Mutations in a minibinder against the NADH:ubiquinone oxidoreductase 30 kDa subunit

An isoleucine on a strand of the target, a protein containing the NADH:ubiquinone oxidoreductase 30 kDa subunit domain, offered a hydrophobic patch to the first two helices of a 78-residue minibinder. Every structure and outcome described here came from computational prediction, and none from experiment.

Target sequence: MPSNLDTENQLVKSLTDQFKNKIKTEYVKHNRIKISTNQDNLKSLATSVKELGFEQVISHGGTDYPDNNVFRIEYHIICVSKKKLRSIMFSIMTEISKDTPEIETLIDIFPSAEFHEQETYENFGITFTGHPRMEKLLLPEDWDDIPPLRKDYILPGRG

Starting binder: SRYFEYQLMIFKDYLENLLEFVKNGELSPDEAIRDGTEILAFIIRELAKRDKNFLYSEDSEKMLKVFVKFVEEVLKYQ

In the starting model, binder I10 and I43 rested on that isoleucine, target I58. To one side, binder Y3, Y6 and R50 met the target helix bearing H116 and E119; to the other, binder F21 lay against target K83 and R86. Each mutant of the binder was compared with the parent sequence, meaning the best design up to that point.

(1) F42H with L55Y was predicted to improve binding. On helix 2, binder F42 had packed against target S59, H76 and M89. Histidine kept the H76 and M89 contacts and hydrogen-bonded to S59, so a polar ring may have suited this partly polar patch. Loop position 55 had no persistent target contact before or after. The pose shifted, bringing binder F21 onto target V80 and ending the packing of binder E26 on target K83. Both mutations were carried forward.

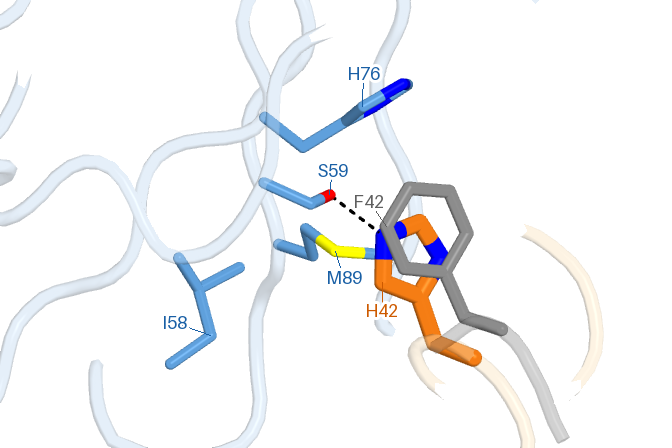
F42H beside target I58, S59, H76 and M89, with the old side chain in gray, the new one in orange and target residues in blue. Only one of the repeated predictions is pictured each time, with dashes for its possible hydrogen bonds; some don't hold up in repeat predictions, and the text doesn't count them.

(2) F21W with A41D was predicted to improve binding. Binder F21, on helix 1, had touched target V80 and R86, whereas tryptophan lay against target K83 and R86. A broad indole ring can cover the long stems of lysine and arginine, which plausibly helped. Position 41 on helix 2 made no lasting contact in either form. The pose moved again, and binder E31 and D35 gained salt bridges to target R86. This mutant became the parent sequence.

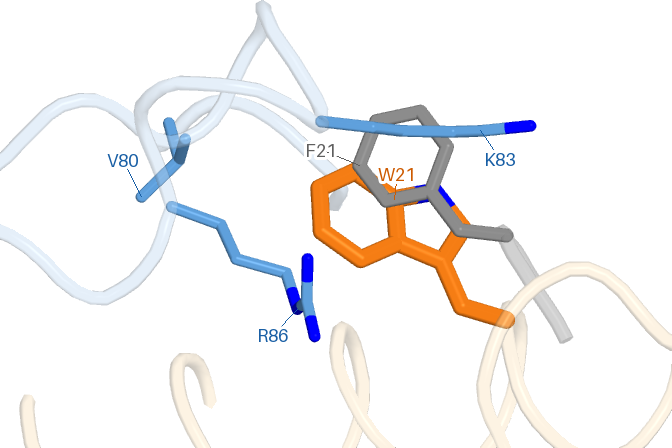
F21W with target V80, K83 and R86.

(3) Y6E with E38I was predicted to impair binding severely, and was discarded. Binder Y6, on helix 1, had hydrogen-bonded to the backbone of target S112 and packed on target F115 and H116. Binder E38, on helix 2, had formed a salt bridge with target R32. The mutant had no reliable pose, so either burying a charge or losing the salt bridge could have been responsible.

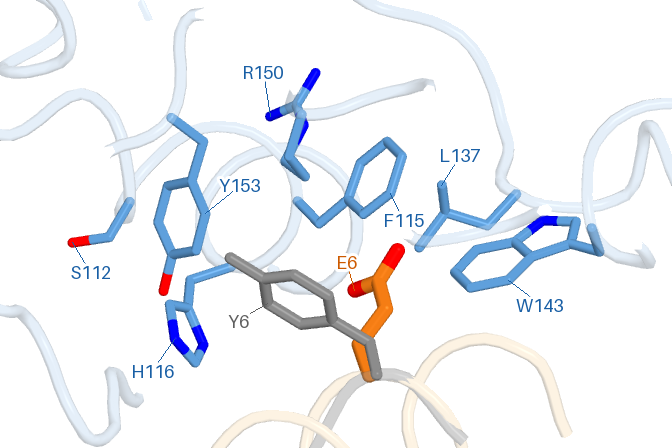
Y6E overlaid on the parent pose, near target S112, F115 and H116.

(4) I10V with E38I was predicted to impair binding greatly and was not kept. Valine shortened the helix 1 side chain that had packed on target I58, and isoleucine could not pair with target R32. The complex could not be modelled with confidence. The mutation shared with mutant 3 cast suspicion on E38I without isolating it.

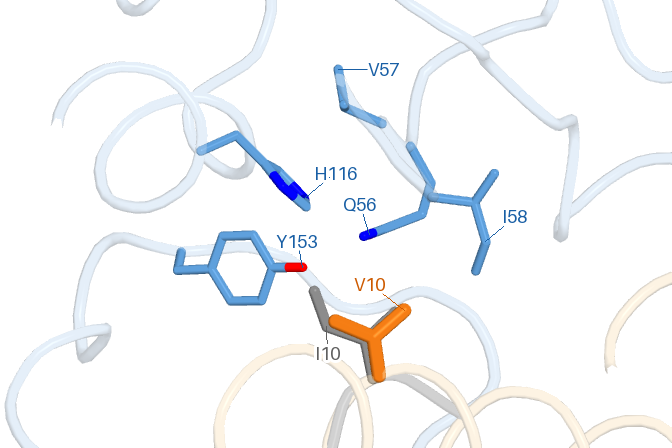
I10V overlaid on the parent pose, near target Q56, V57 and I58.

(5) For R2P with E38D, the prediction was a large impairment of binding, and the parent sequence stood. Binder R2, at the start of helix 1, had packed on target W143. Aspartate preserved the charge at position 38 but may have been too short to reach target R32. No dependable pose emerged to test that idea.

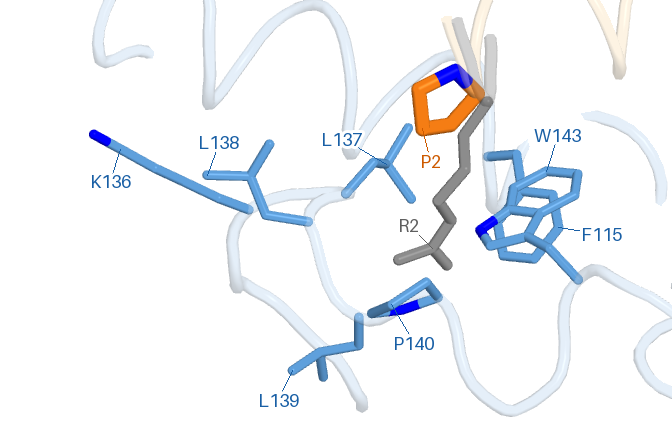
R2P overlaid on the parent pose, near target F115, P140 and W143.

(6) R2E with E26H was predicted to impair binding sharply and was set aside. One mutation reversed the charge beside target W143. The other removed the loop glutamate that had packed against target K83 and formed a salt bridge with it. Either could have mattered, and the pose was too uncertain to distinguish them.

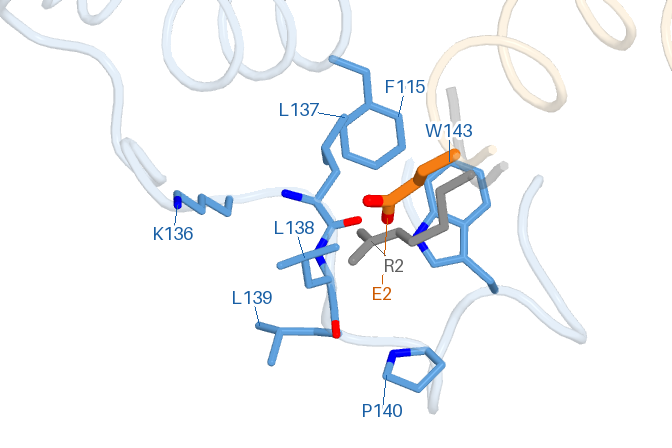
R2E overlaid on the parent pose, near target F115, K136 and W143.

(7) E26Q with E38M was also predicted to impair binding severely and was dropped. It removed the binder carboxylates that had paired with target K83 and R32, and no credible pose remained. Acidic partners for these basic residues therefore appeared useful in this parent sequence, although neither was changed alone.

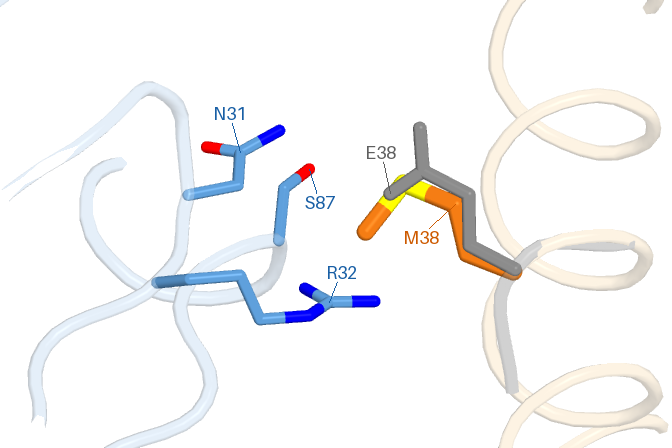
E38M overlaid on the parent pose, near target N31, R32 and S87.

(8) R2I with H42Y was predicted to improve binding. Binder position 2 exchanged target W143 for target F115, a natural partner for isoleucine. Y42 kept the hydrogen bond to target S59 and packed on target I58, S59 and M89, giving up H76. As the pose shifted, binder Y14 gained packing on target V80 and a hydrogen bond to the target R86 backbone. Binder Y6 settled on target S112 and left H116, while binder Y3 lost its hydrogen bond to target H116 and its packing on E119. Better hydrophobic contact may have outweighed those losses, and both mutations were retained.

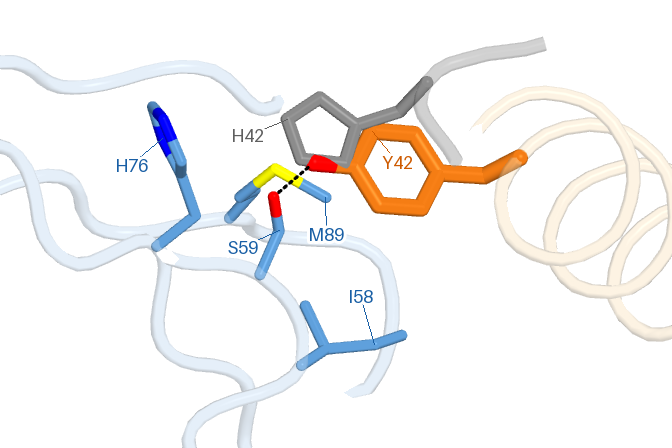
H42Y with target I58, S59, H76 and M89.

(9) N17H with W21F was predicted to impair binding greatly and was rejected. Binder N17, on helix 1, had hydrogen-bonded to the backbone of target V80, on which histidine merely packed. Binder W21 had spanned target S81, K82, K83 and R86, but phenylalanine reached only K83. New packing by binder I10, Y14 and L27 apparently did not compensate for the looser hold on this segment.

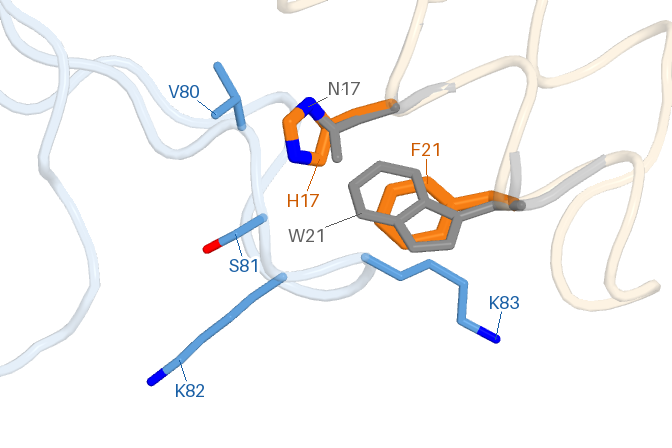
W21F and N17H, with the old binder overlaid on the new pose, near target V80, S81, K82 and K83.

(10) Y6Q with E61K was predicted to improve binding. Glutamine kept the hydrogen bond to the target S112 backbone and the packing on S112 and F115, though not the additional hydrogen bond to S112. An aromatic ring thus seemed unnecessary here. Position 61 on helix 3 had no stable target contact in either form. Binder I10 gained packing on target Q56, and binder E46 lost a hydrogen bond to target S59. These contacts did not clearly explain the gain. The mutant became the parent sequence.

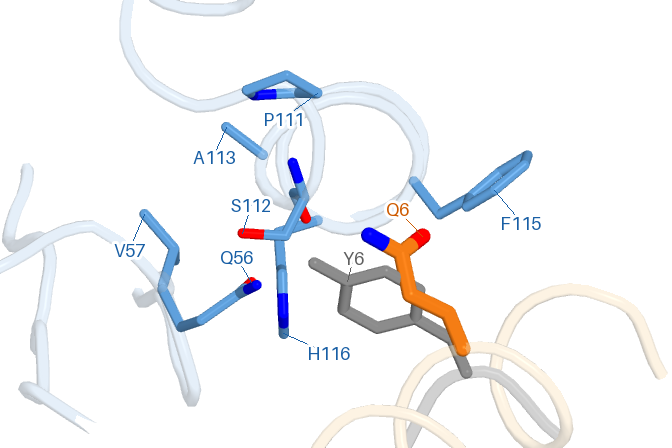
Y6Q with target P111, S112, F115 and H116.

(11) A large impairment of binding was predicted for Y14H with E46D, which was discarded. Binder Y14 had packed on target V80 and R86 and hydrogen-bonded to the R86 backbone, while binder E46, on helix 2, had rested on target S59. Both replacements were shorter and may have failed to reach their partners, but the mutant could not be placed reliably.

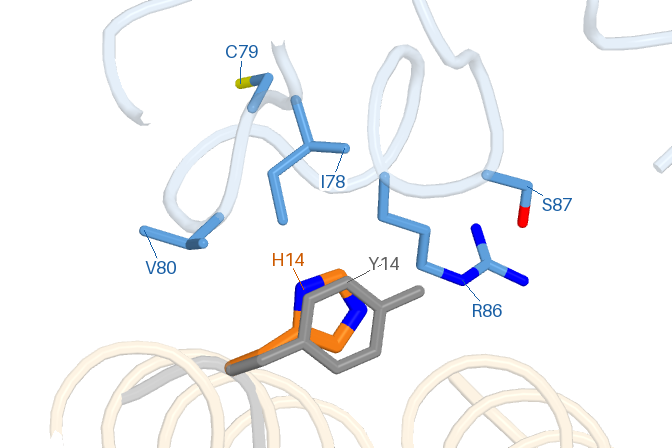
Y14H overlaid on the parent pose, near target I78, V80 and R86.

(12) E16K with D59E was predicted to leave binding essentially unchanged, and the parent sequence stayed. Neither binder position, on helices 1 and 3 respectively, made a persistent target contact before or after. That probably explained why even a charge reversal was tolerated.

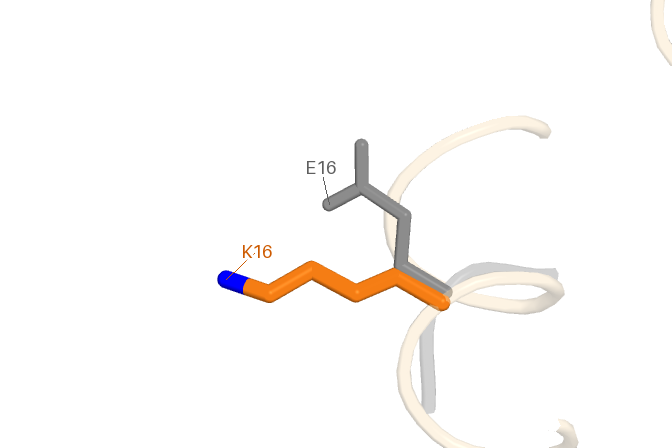
E16K, with no target residue near enough to be drawn.

(13) L27V with I43T was predicted to impair binding and was not adopted. In the binder loop, L27 had grazed target R86, whereas valine packed on target K83, and neighbouring binder E26 lost its backbone hydrogen bond to K83. Binder I43 had packed on target I58, which the smaller, more polar threonine scarcely reached. Both losses could have contributed, despite a restored hydrogen bond from binder E46 to target S59.

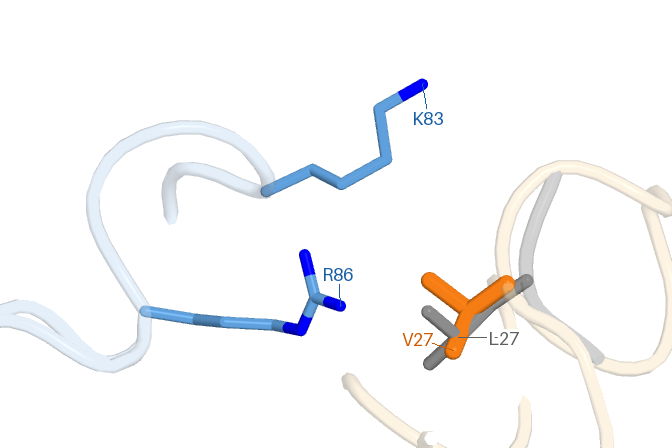
L27V with target K83 and R86.

(14) Q6L with I10N was predicted to impair binding severely and was dropped. Leucine lacked the amide with which binder Q6 could bond to the target S112 backbone. Asparagine put a polar group where binder I10 had packed on target Q56. With no trustworthy pose, their effects could not be separated.

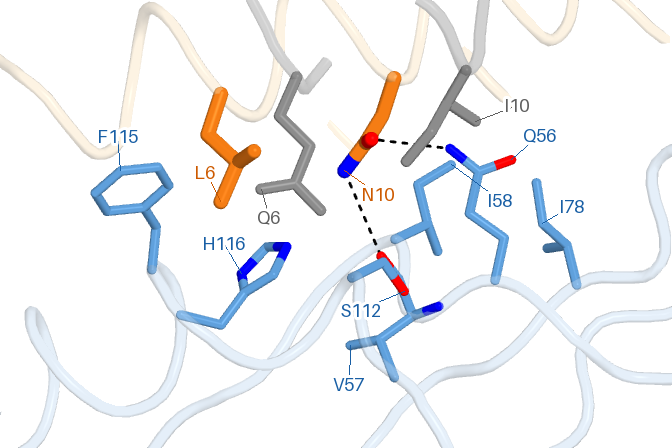
I10N and Q6L near target Q56, I58, S112 and F115.

(15) I2P with Y42F was predicted to have little effect on binding, and the parent sequence was kept. Proline still packed on target F115, suggesting that it was tolerable at the start of helix 1 in this background. F42 retained the packing on target I58, S59 and M89 but lost the hydrogen bond to S59, which binder E46 supplied instead. The tyrosine hydroxyl therefore appeared dispensable.

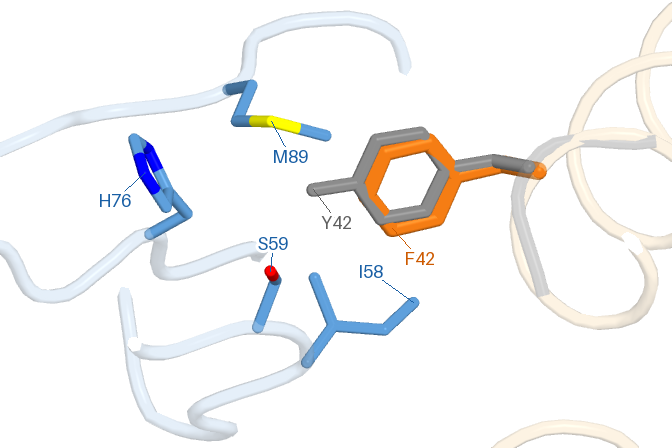
Y42F with target I58, S59, H76 and M89.

(16) W21Y with I39V was predicted to impair binding greatly and was set aside. Tyrosine hydrogen-bonded to the target S81 backbone but packed only on K83, covering much less than tryptophan had. On helix 2, V39 lost the isoleucine's contact with target I58. Binder I43 also left I58, and binder Y42 lost its hydrogen bond to target S59. The smaller side chains seemed to have loosened both regions.

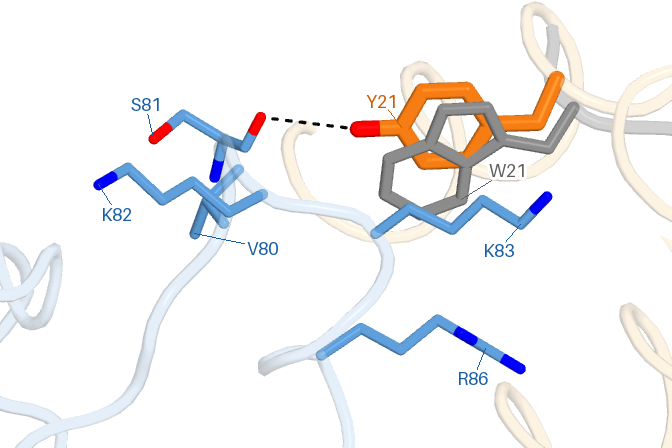
W21Y with target V80, S81, K82, K83 and R86.

(17) Q6M with I43V was predicted to impair binding and was not kept. Methionine packed on target S112, F115 and H116 but made no hydrogen bond to the S112 backbone. Binder V43 still touched target I58, and binder I10 gained contact there. The missing hydrogen bond was a plausible cause, though the smaller valine may have contributed.

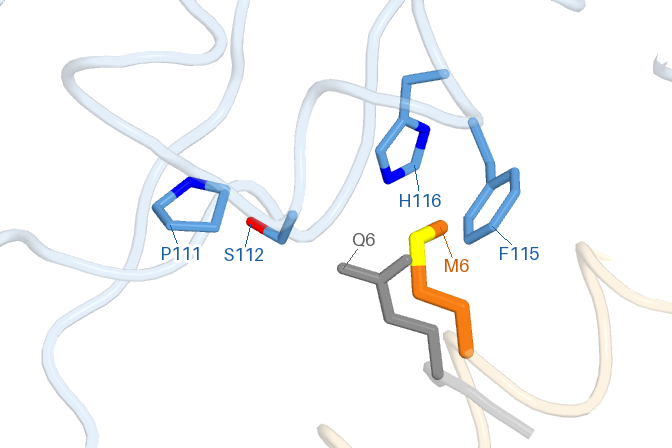
Q6M with target P111, S112, F115 and H116.

(18) For L18N with D35E, the prediction was impaired binding, so the parent sequence stood. Binder position 18, on helix 1, only brushed target R86 in either form. On helix 2, binder D35 had formed a salt bridge with R86, whereas the longer glutamate hydrogen-bonded to target S87 instead. Side-chain length may thus have mattered as well as charge.

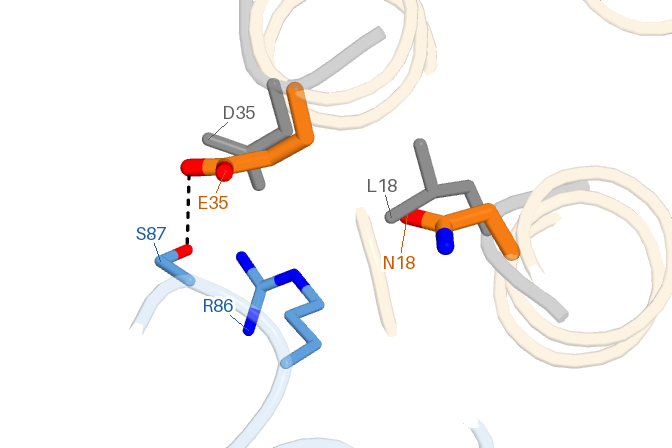
D35E and L18N near target R86 and S87.

(19) L27N with R50N was predicted to impair binding sharply and was discarded. Binder R50, on helix 2, had packed against target E119 and formed a salt bridge with it; asparagine offered only a hydrogen bond. Binder I39 also lost its packing on target I58. New hydrogen bonds from binder N27 to target R86 and binder E46 to target S59 apparently could not offset these losses.

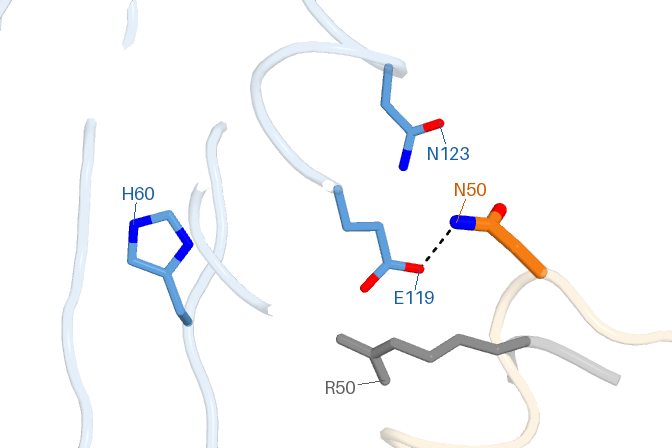
R50N with target H60, E119 and N123.

The best design overall was mutant 10, which differed from the start by R2I, Y6Q, F21W, A41D, F42Y, L55Y and E61K. It was predicted to bind far better than the starting binder, and its interface was modelled with confidence.

Final binder: SIYFEQQLMIFKDYLENLLEWVKNGELSPDEAIRDGTEILDYIIRELAKRDKNFYYSEDSKKMLKVFVKFVEEVLKYQ

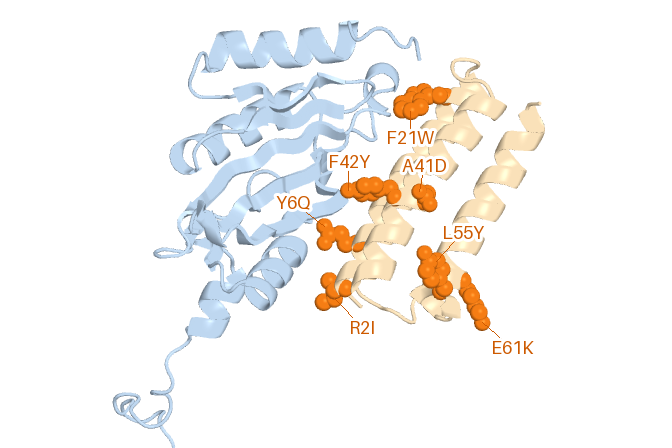
The final complex, with the target in pale blue, the binder in pale orange and side chains that differ from the start as orange spheres.

Because mutations came in pairs, preferences at single positions remained inferences. At the centre of the site, the predictions favored full-sized hydrophobic side chains, with binder I39 and I43 on target I58, binder I10 on target Q56, and tyrosine or phenylalanine at binder position 42 over target I58, S59 and M89. Along target V80 to R86, they favored the broad ring of binder W21, backbone hydrogen bonds from binder Y14 and N17, and a short acid, binder D35, opposite R86. On the other flank, they favored a nonpolar residue at binder position 2 against target F115, a neutral hydrogen-bond donor such as binder Q6 for the target S112 backbone, and binder R50 opposite target E119.

The changes to avoid, by these predictions, were smaller rings at binder positions 14 and 21, smaller or polar residues at 10, 39 and 43, purely hydrophobic residues at 6, and loss of the salt bridges at 35 and 50. Binder E26 and E38 also seemed safest left alone, since every mutant that replaced either lost a reliable pose, although neither salt bridge persisted in the final model.